Binder edits against a PaaI family thioesterase

The target is a PaaI family thioesterase from Rhodococcus opacus: MPTADVVTPPLGMDQHDAYRPDWLREVIGIRNVRTETDKITLTIRPERGICNHLGIVHGGLHITLIDHVMCGVLSSTRPDRYELLDLSLVYHRPASLLTEPDLVLHAVIDRQGRRITTVTASIASRSGRILTTAHGTFVPDGNA

The starting binder is a nanobody, numbered sequentially along its chain: EVQLVESGGGLVQAGGSLRLSCVASGITDGLNNVAWYRQPPGNERDWVATILYEATFYADSVKGRFTVSRDNAKNTLYLQMNSLEPEDTATYYCWDNDNDIWGQGTLVTVSS

Folding the sequences together gives this model.
């Protein structure tokens, strides 16, 4: 087993490089992924660089995390590609990585019609406190 | 309406074990986001352990000693507490996040 000069791929990936990490996926620090037919749960430990000086995750990063997990449930469970049409978020509580360094992202496909697919997602602490909830509307991409 | 009732608390020697139960009534969709908290005497309520969807999480102070589980057929949440320490002395509460409902609590006292 190589030691210092080989990067171990993240969850479920192999050395054939089928998965290309990018800055976002490395910054969010995925620790665990669980996928079911219509849902996905990610446990993440994000880098502190996504926080302000008080250790609070910037509001825009909540949107980024939500988009990531919504796209994740679709890409992991559906054959089509999807494009986000509309996204609505509610911020319930700030995300402090000083007190709760792990976050739980969850997404569920609520409805899948021929033209429209809807996804509900949340960001929670490990204690189960809901920080952000969101609803997204997706359309299939590449059906030309 | 949802109600939560804890039981199983009591006095135990350090190093001992207890199992707490939290019976939920009025639940229609199972126990999906439920947790144990504890309130030490004279202190604020602290998070202990959570079942969140299909995952479990533990506070660092109890990891490896406590195990959270559920039985959806009985609508019951459990907390198995092993290797108890005097610092585990607290009133233990169950919490259902979906309904934002707390139980009344069960007192655990760990003597040295």
């Amino acid at each position: 087993m190589p030691t210092a000069d080989v990067v171990t791929p993240p969850l479920g990936m192999d050395q054939h490089d089928a998965y290309r990490p990018d800055w976002l996926r490395e910054v969010i620090g995925i620790r665990n992924v669980r996928t079911e037919t219509d849902k996905i749960t990610l446990t993440i430990r994000p880098e502190r660089g996504i926080c302000n000086h008080l250790g609070i995750v910037h509001g825009g990063l909540h949107i980024t995390l939500i988009d990531h997990v919504m796209c994740g449930v679709l890409s992991s469970t559906r054959p089509d590609r999807y494009e986000l049409l509309d996204l609505s978020l509610v911020y319930h509580r700030p995300a402090s990585l000083l007190t709760e360094p792990d976050l739980v992202l969850h997404a569920v496909i609520d409805r899948q019609g021929r033209r429209i697919t809807t996804v509900t997602a949340s960001i929670a602490s490990r204690s189960g406190r809901i920080l952000t909830t969101a609803h997204g509307t997706f359309v299939p991409d590449g059906n030309a | 309406e949802v109600q939560l009732v804890e039981s199983g608390g009591g006095l135990v020697q350090a190093g001992g074990s207890l199992r707490l139960s939290c019976v939920a009534s009025g639940i229609t969709d199972g126990l999906n986001n439920v947790a144990w908290y504890r309130q030490p005497p004279g202190n604020e309520r602290d998070w202990v352990a959570t079942i969140l969807y299909e995952a479990t999480f533990y506070a660092d102070s109890v990891k490896g000693r406590f195990t959270v589980s559920r039985d959806n057929a009985k609508n019951t949440l459990y907390l198995q507490m092993n290797s108890l320490e005097p610092e585990d002395t607290a009133t233990y509460y169950c919490w259902d996040n979906d309904n934002d409902i707390w139980g009344q609590g069960t007192l655990v006292t760990v003597s040295s």

All structures and binding changes here are computed predictions rather than measurements.

Mutant 1. Following A35V in CDR1 and Y53E in CDR2, how does predicted binding compare with the reference, the best design so far? Prediction: It binds far worse. In the reference, here the starting design, binder Ala35 grazes target Ser127, while binder Tyr53 rests against target His106 and hydrogen-bonds to Ser122. The mutant has no reliable pose, and either edit could be responsible.

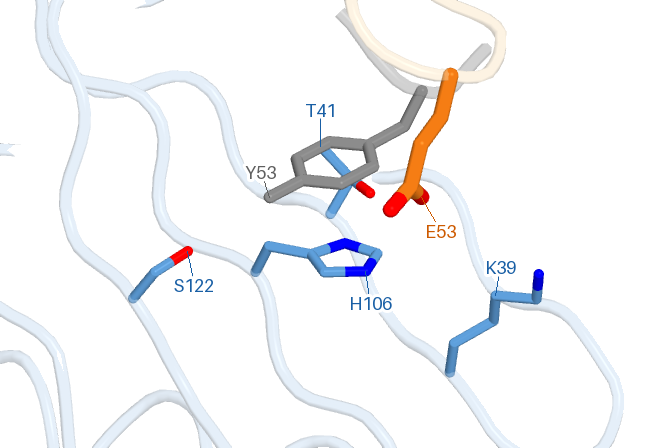
Y53E laid onto the earlier pose near target Lys39, His106 and Ser122, with the old side chain gray, the new one orange and target residues blue. Here and below, any dashes link polar atoms that lie close in one sampled model; a bond that most other predictions lack is treated as absent in the text.

Mutant 2. How do T56L and F57N in CDR2 change modelled affinity? Prediction: They probably lower it. Binder Thr56 has no lasting contact, but Phe57 lies against target Val104 and Arg126. A small, polar asparagine may cover that surface poorly, though the edits are not separated and the mutant's placement is uncertain.

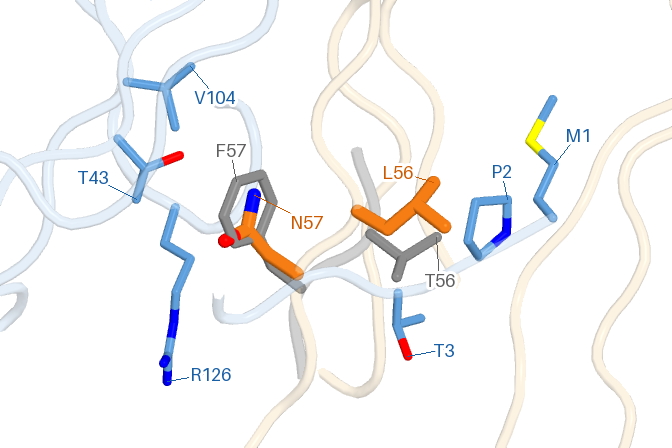
F57N and T56L, with target Thr43, Val104 and Arg126.

Mutant 3. Does E54L in CDR2 give better predicted affinity than the reference has? Prediction: Yes, far better. Binder Glu54 touches target Arg34 but sits near Glu36, another negative charge. Leucine nestles against target Arg34, Thr35, Glu36, Lys39, Ile40 and Thr41, and its backbone hydrogen-bonds to Thr41. Relief of repulsion and broader packing probably explain the gain. Binder Leu52 also reaches target Gly128, while binder Trp95 leaves it. This mutant becomes the reference.

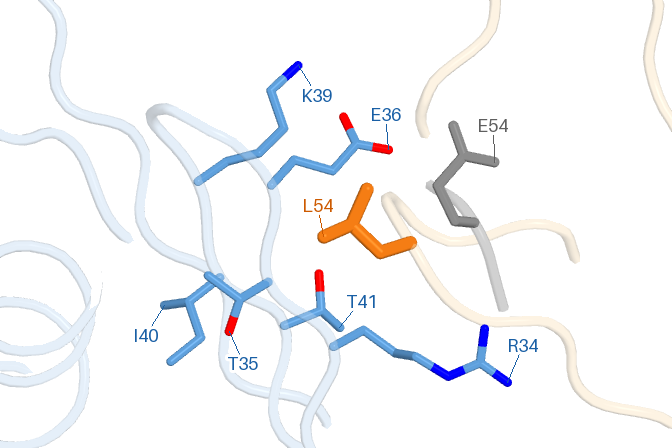
E54L, with target Arg34, Glu36, Lys39 and Thr41.

Mutant 4. Would the Y53E and L54P variant be expected to bind more weakly than the reference, or more strongly? Prediction: Much more weakly, most likely. No dependable pose emerges. The edits remove the binder's ring beside target His106 and its leucine beside Thr41. Proline also restricts the backbone and lacks an amide hydrogen, which may disturb the loop, but neither edit is isolated.

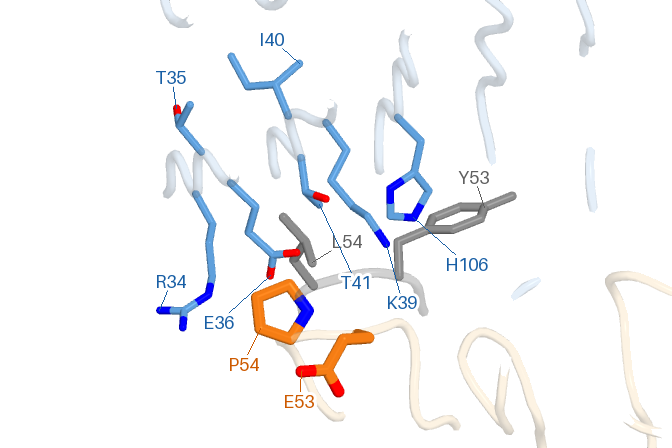
L54P and Y53E, with target Arg34, Thr41 and His106.

Mutant 5. Does Y53K help or hurt in the model? Prediction: It hurts badly. This edit alone leaves the binder without a convincing pose, giving up Tyr53's contacts with target His106 and Ser122. A flexible, charged lysine probably cannot replace the broad face of an aromatic ring here.

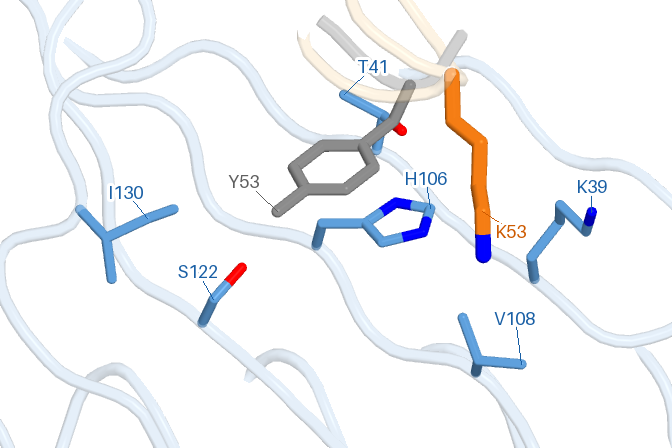
Y53K laid onto the earlier pose, with target His106, Ser122 and Ile130.

Mutant 6. Which label fits L52Y in CDR2: beneficial, detrimental or neutral? Prediction: Strongly detrimental. Binder Leu52 fits against target Val104, Ala124 and Gly128. Tyrosine keeps the first two, trades Gly128 for His106 and Ile130, and hydrogen-bonds to Ser122, while binder Tyr53 loses its own bond to that serine. The larger ring may be crowding its neighbor, so new contacts need not mean a better fit.

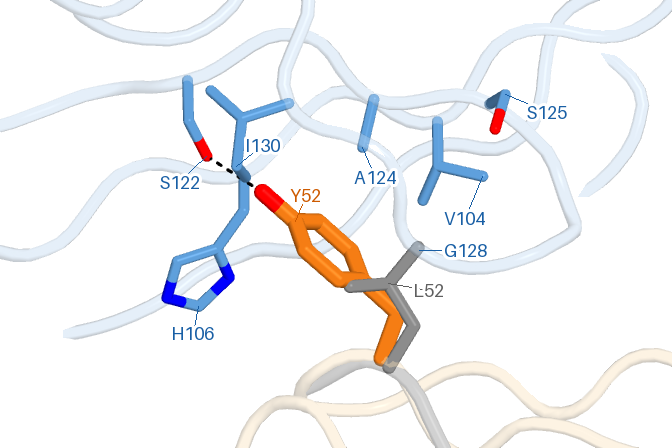
L52Y, with target Val104, His106, Ser122 and Ala124.

Mutant 7. Following T50A and L54Y in CDR2, how does predicted binding compare with the reference? Prediction: It binds far worse. The model cannot place this mutant with confidence. Binder Thr50 hydrogen-bonds to the backbone of target Arg126 and Ser127, and alanine lacks the hydroxyl for that job. Tyrosine may also be too bulky for Leu54's niche. Either could cause the loss.

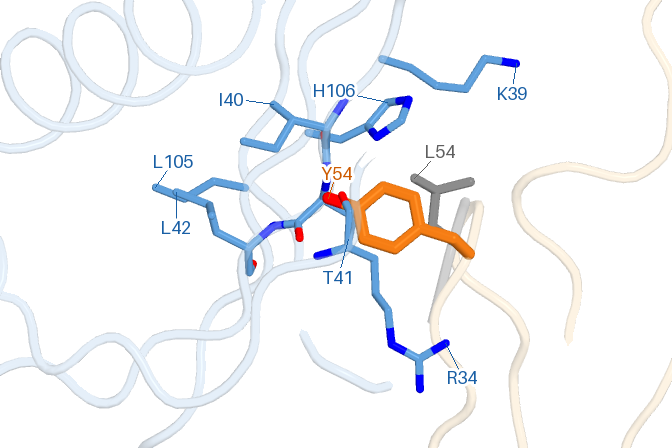
L54Y laid onto the earlier pose, with target Arg34, Lys39 and Thr41.

Mutant 8. How do D29G in CDR1 and F57Y change modelled affinity? Prediction: They probably raise it. Binder position 29 makes no consistent contact before or after. Tyr57 keeps phenylalanine's packing against target Thr43, Val104 and Arg126, and adds a hydrogen bond to Thr43. The new hydroxyl is a plausible cause, although an indirect effect of the glycine cannot be excluded. Both edits enter the reference.

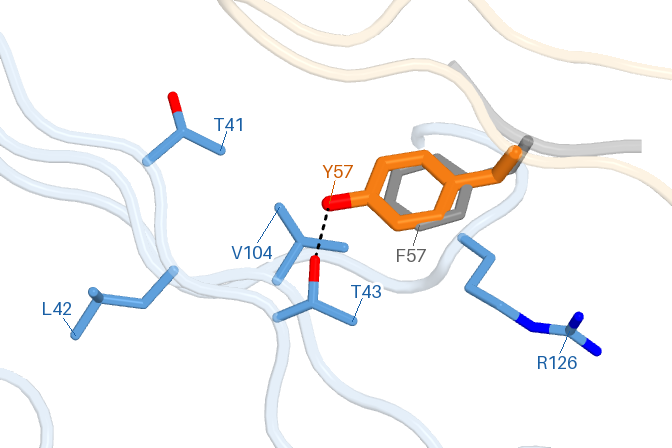
F57Y, with target Thr43, Val104 and Arg126.

Mutant 9. Does A35V give better predicted affinity than the reference has? Prediction: No, far poorer. Like alanine, the binder's valine only brushes target Ser127. However, binder Thr50 loses its hydrogen bond to the Ser127 backbone, and Leu52 loses contact with target Gly128. The branched side chain seems to disturb the fit around this target loop, which could also have contributed in mutant 1.

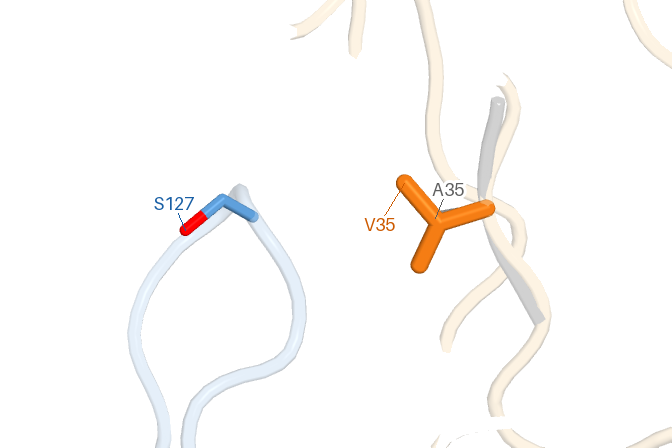
A35V, with target Ser127.

Mutant 10. Would the Y53H and Y57W variant be expected to bind more weakly than the reference, or more strongly? Prediction: Much more weakly, most likely. Binder Tyr53 now only leans on target His106, and histidine adds a hydrogen bond there. Trp57 keeps tyrosine's packing and reaches target Asp102, but drops the bond to Thr43. Elsewhere, binder Leu52 leaves target Gly128, Leu54 leaves Ile40, and Tyr58 loses its backbone hydrogen bond to Arg126. Together, the new rings appear to unseat CDR2.

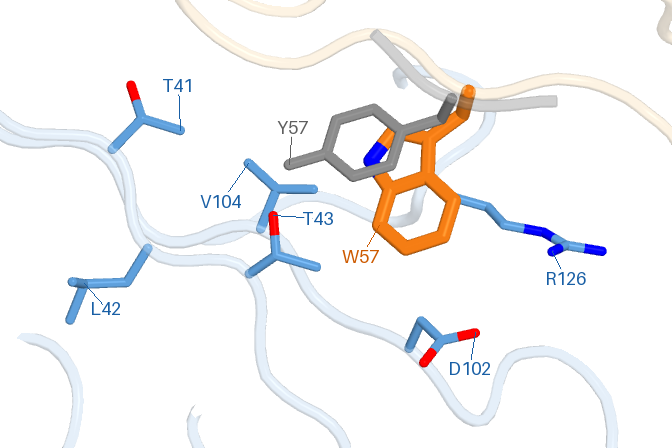
Y57W, with target Thr43, Asp102, Val104 and Arg126.

Mutant 11. Do N33M in CDR1 and Y57W help or hurt in the model? Prediction: They hurt badly. No trustworthy pose is found. Binder Asn33 touches target Gly128 and hydrogen-bonds to its backbone, a role methionine's side chain is ill suited to. Tryptophan again removes the hydroxyl beside target Thr43. Losing either polar contact could matter.

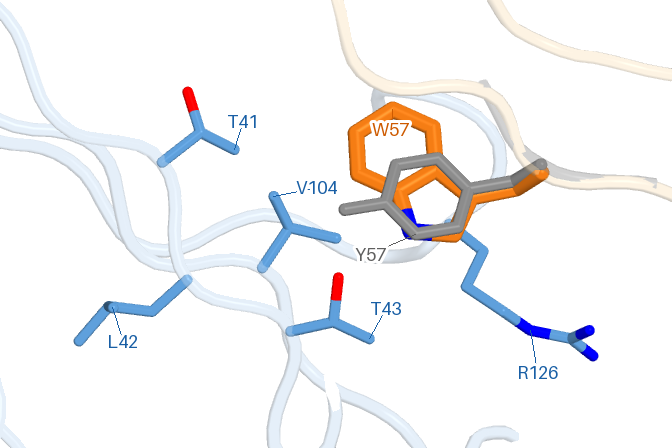
Y57W laid onto the earlier pose, with target Thr43, Val104 and Arg126.

Mutant 12. Which label fits D98E with D100E in CDR3: beneficial, detrimental or neutral? Prediction: Beneficial. Neither binder aspartate holds a steady contact. Glu98 makes none either, and Glu100 just skims target Arg93. However, binder Asn97 now hydrogen-bonds to the backbone of target Ser127 and settles against Gly128. The longer side chains, with unchanged charge, may help indirectly by repositioning CDR3, though their shares are unknown. Both edits join the reference.

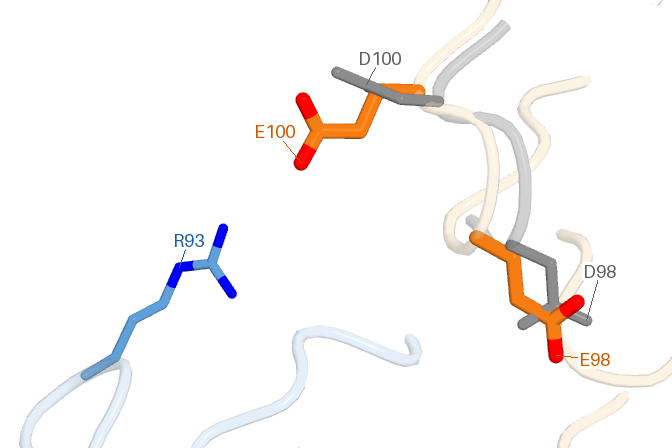
D100E and D98E, with target Arg93.

Mutant 13. Following N33H and Y57L, how does predicted binding compare with the reference? Prediction: It binds far worse. The binder's position becomes uncertain. Histidine can form hydrogen bonds, but may not match Asn33's geometry at the backbone of target Gly128. Leucine offers target Thr43, Val104 and Arg126 neither a ring nor a hydroxyl. The two effects cannot be told apart.

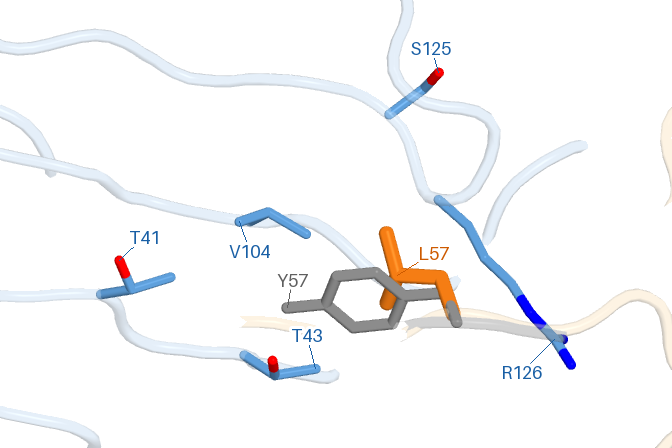
Y57L, with target Thr43, Val104 and Arg126.

Mutant 14. How do Y53P and Y57A change modelled affinity? Prediction: They probably lower it sharply. Again no pose is reliable. The binder gives up two rings at once, one against target His106 and the other against Thr43, Val104 and Arg126. These small replacements likely leave both surfaces uncovered, and proline may also bend CDR2.

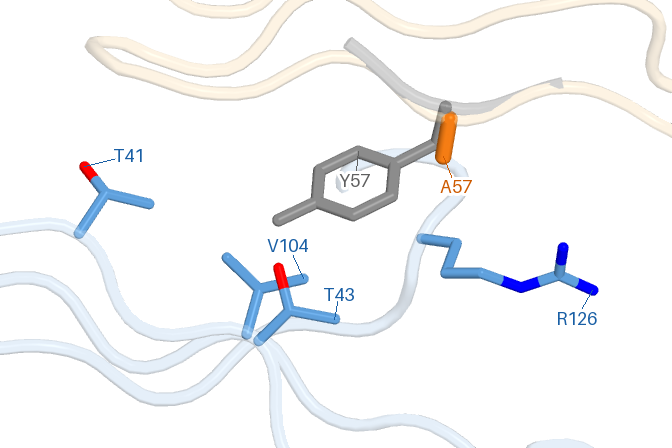
Y57A laid onto the earlier pose, with target Thr43, Val104 and Arg126.

Mutant 15. Do L54E and Y57F, which restore two starting residues, give better predicted affinity than the reference has? Prediction: No, poorer. Binder Glu54 forms a salt bridge with target Lys39 and hydrogen bonds with Arg34 and Thr41, but it sits near Glu36 again and lacks leucine's contacts with Thr35 and Ile40. Phe57 keeps its packing without the bond to target Thr43, and binder Leu52 slips off target Gly128. The new polar contacts apparently fail to offset the combined losses.

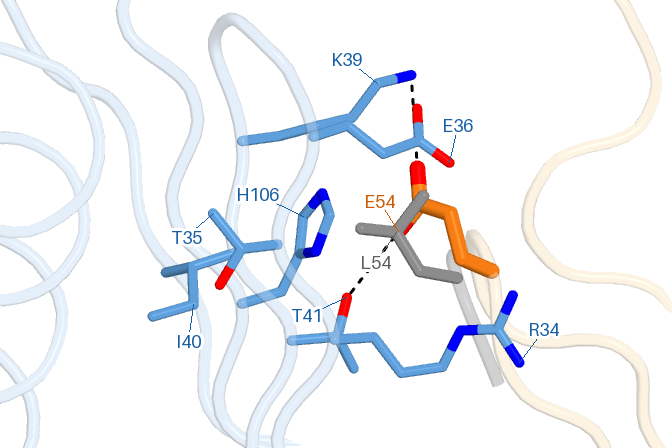
L54E, with target Arg34, Glu36, Lys39 and Thr41.

Mutant 16. Would the variant with Y53D and Y58Q, both in CDR2, be expected to bind more weakly than the reference, or more strongly? Prediction: More weakly, most likely. Binder Asp53 keeps contact with target His106 and adds a hydrogen bond, but offers less surface than tyrosine. Binder Tyr58 bonds to target Arg126 through its backbone, whereas Gln58 hardly reaches that residue. Either change may account for the decline.

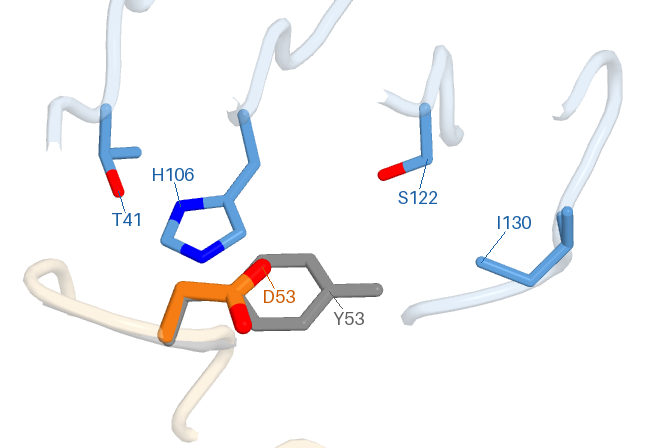
Y53D, with target Thr41, His106 and Ser122.

The best design overall is mutant 12, carrying D29G, E54L, F57Y, D98E and D100E. It has a confidently modelled interface and is predicted to bind far better than the start.

Final sequence: EVQLVESGGGLVQAGGSLRLSCVASGITGGLNNVAWYRQPPGNERDWVATILYLATYYADSVKGRFTVSRDNAKNTLYLQMNSLEPEDTATYYCWDNENEIWGQGTLVTVSS

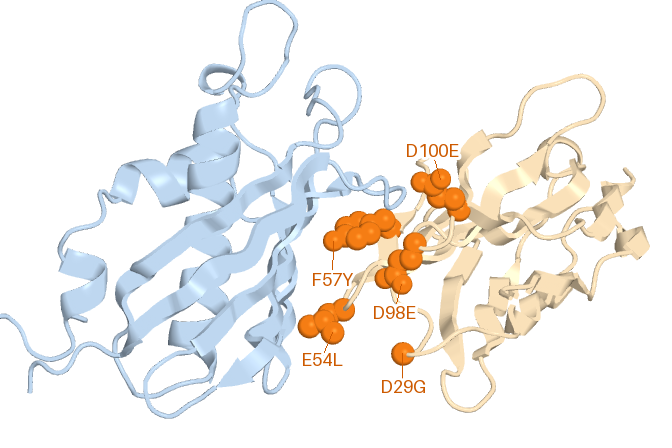
The whole final complex, with the target pale blue, the binder pale orange and side chains that differ from the start as orange spheres.

Against the target's strands, the predictions favor closely fitting side chains in CDR2. The clearest gain comes from leucine at binder position 54, which is uncharged beside target Glu36 and packs between Arg34 and Thr41. They also favor leucine at 52 against target Val104, tyrosine at 53 against His106, and tyrosine at 57, with its ring on Val104 and Arg126 and a hydrogen bond to Thr43.

At the target loop from Arg126 to Gly128, the predictions favor small polar residues that bond to backbone: binder Asn33, Thr50 and Asn97. Binder Trp47 and the Tyr58 backbone add support, and glutamates at 98 and 100 may help position Asn97.

The single edits argue against extra bulk at binder positions 35 and 52, lysine at 53 and glutamate at 54. Every mutant that replaces Asn33, Thr50, Tyr57 or Tyr58 is also predicted to bind worse, though each carries a second edit, so the case for keeping those residues is less direct.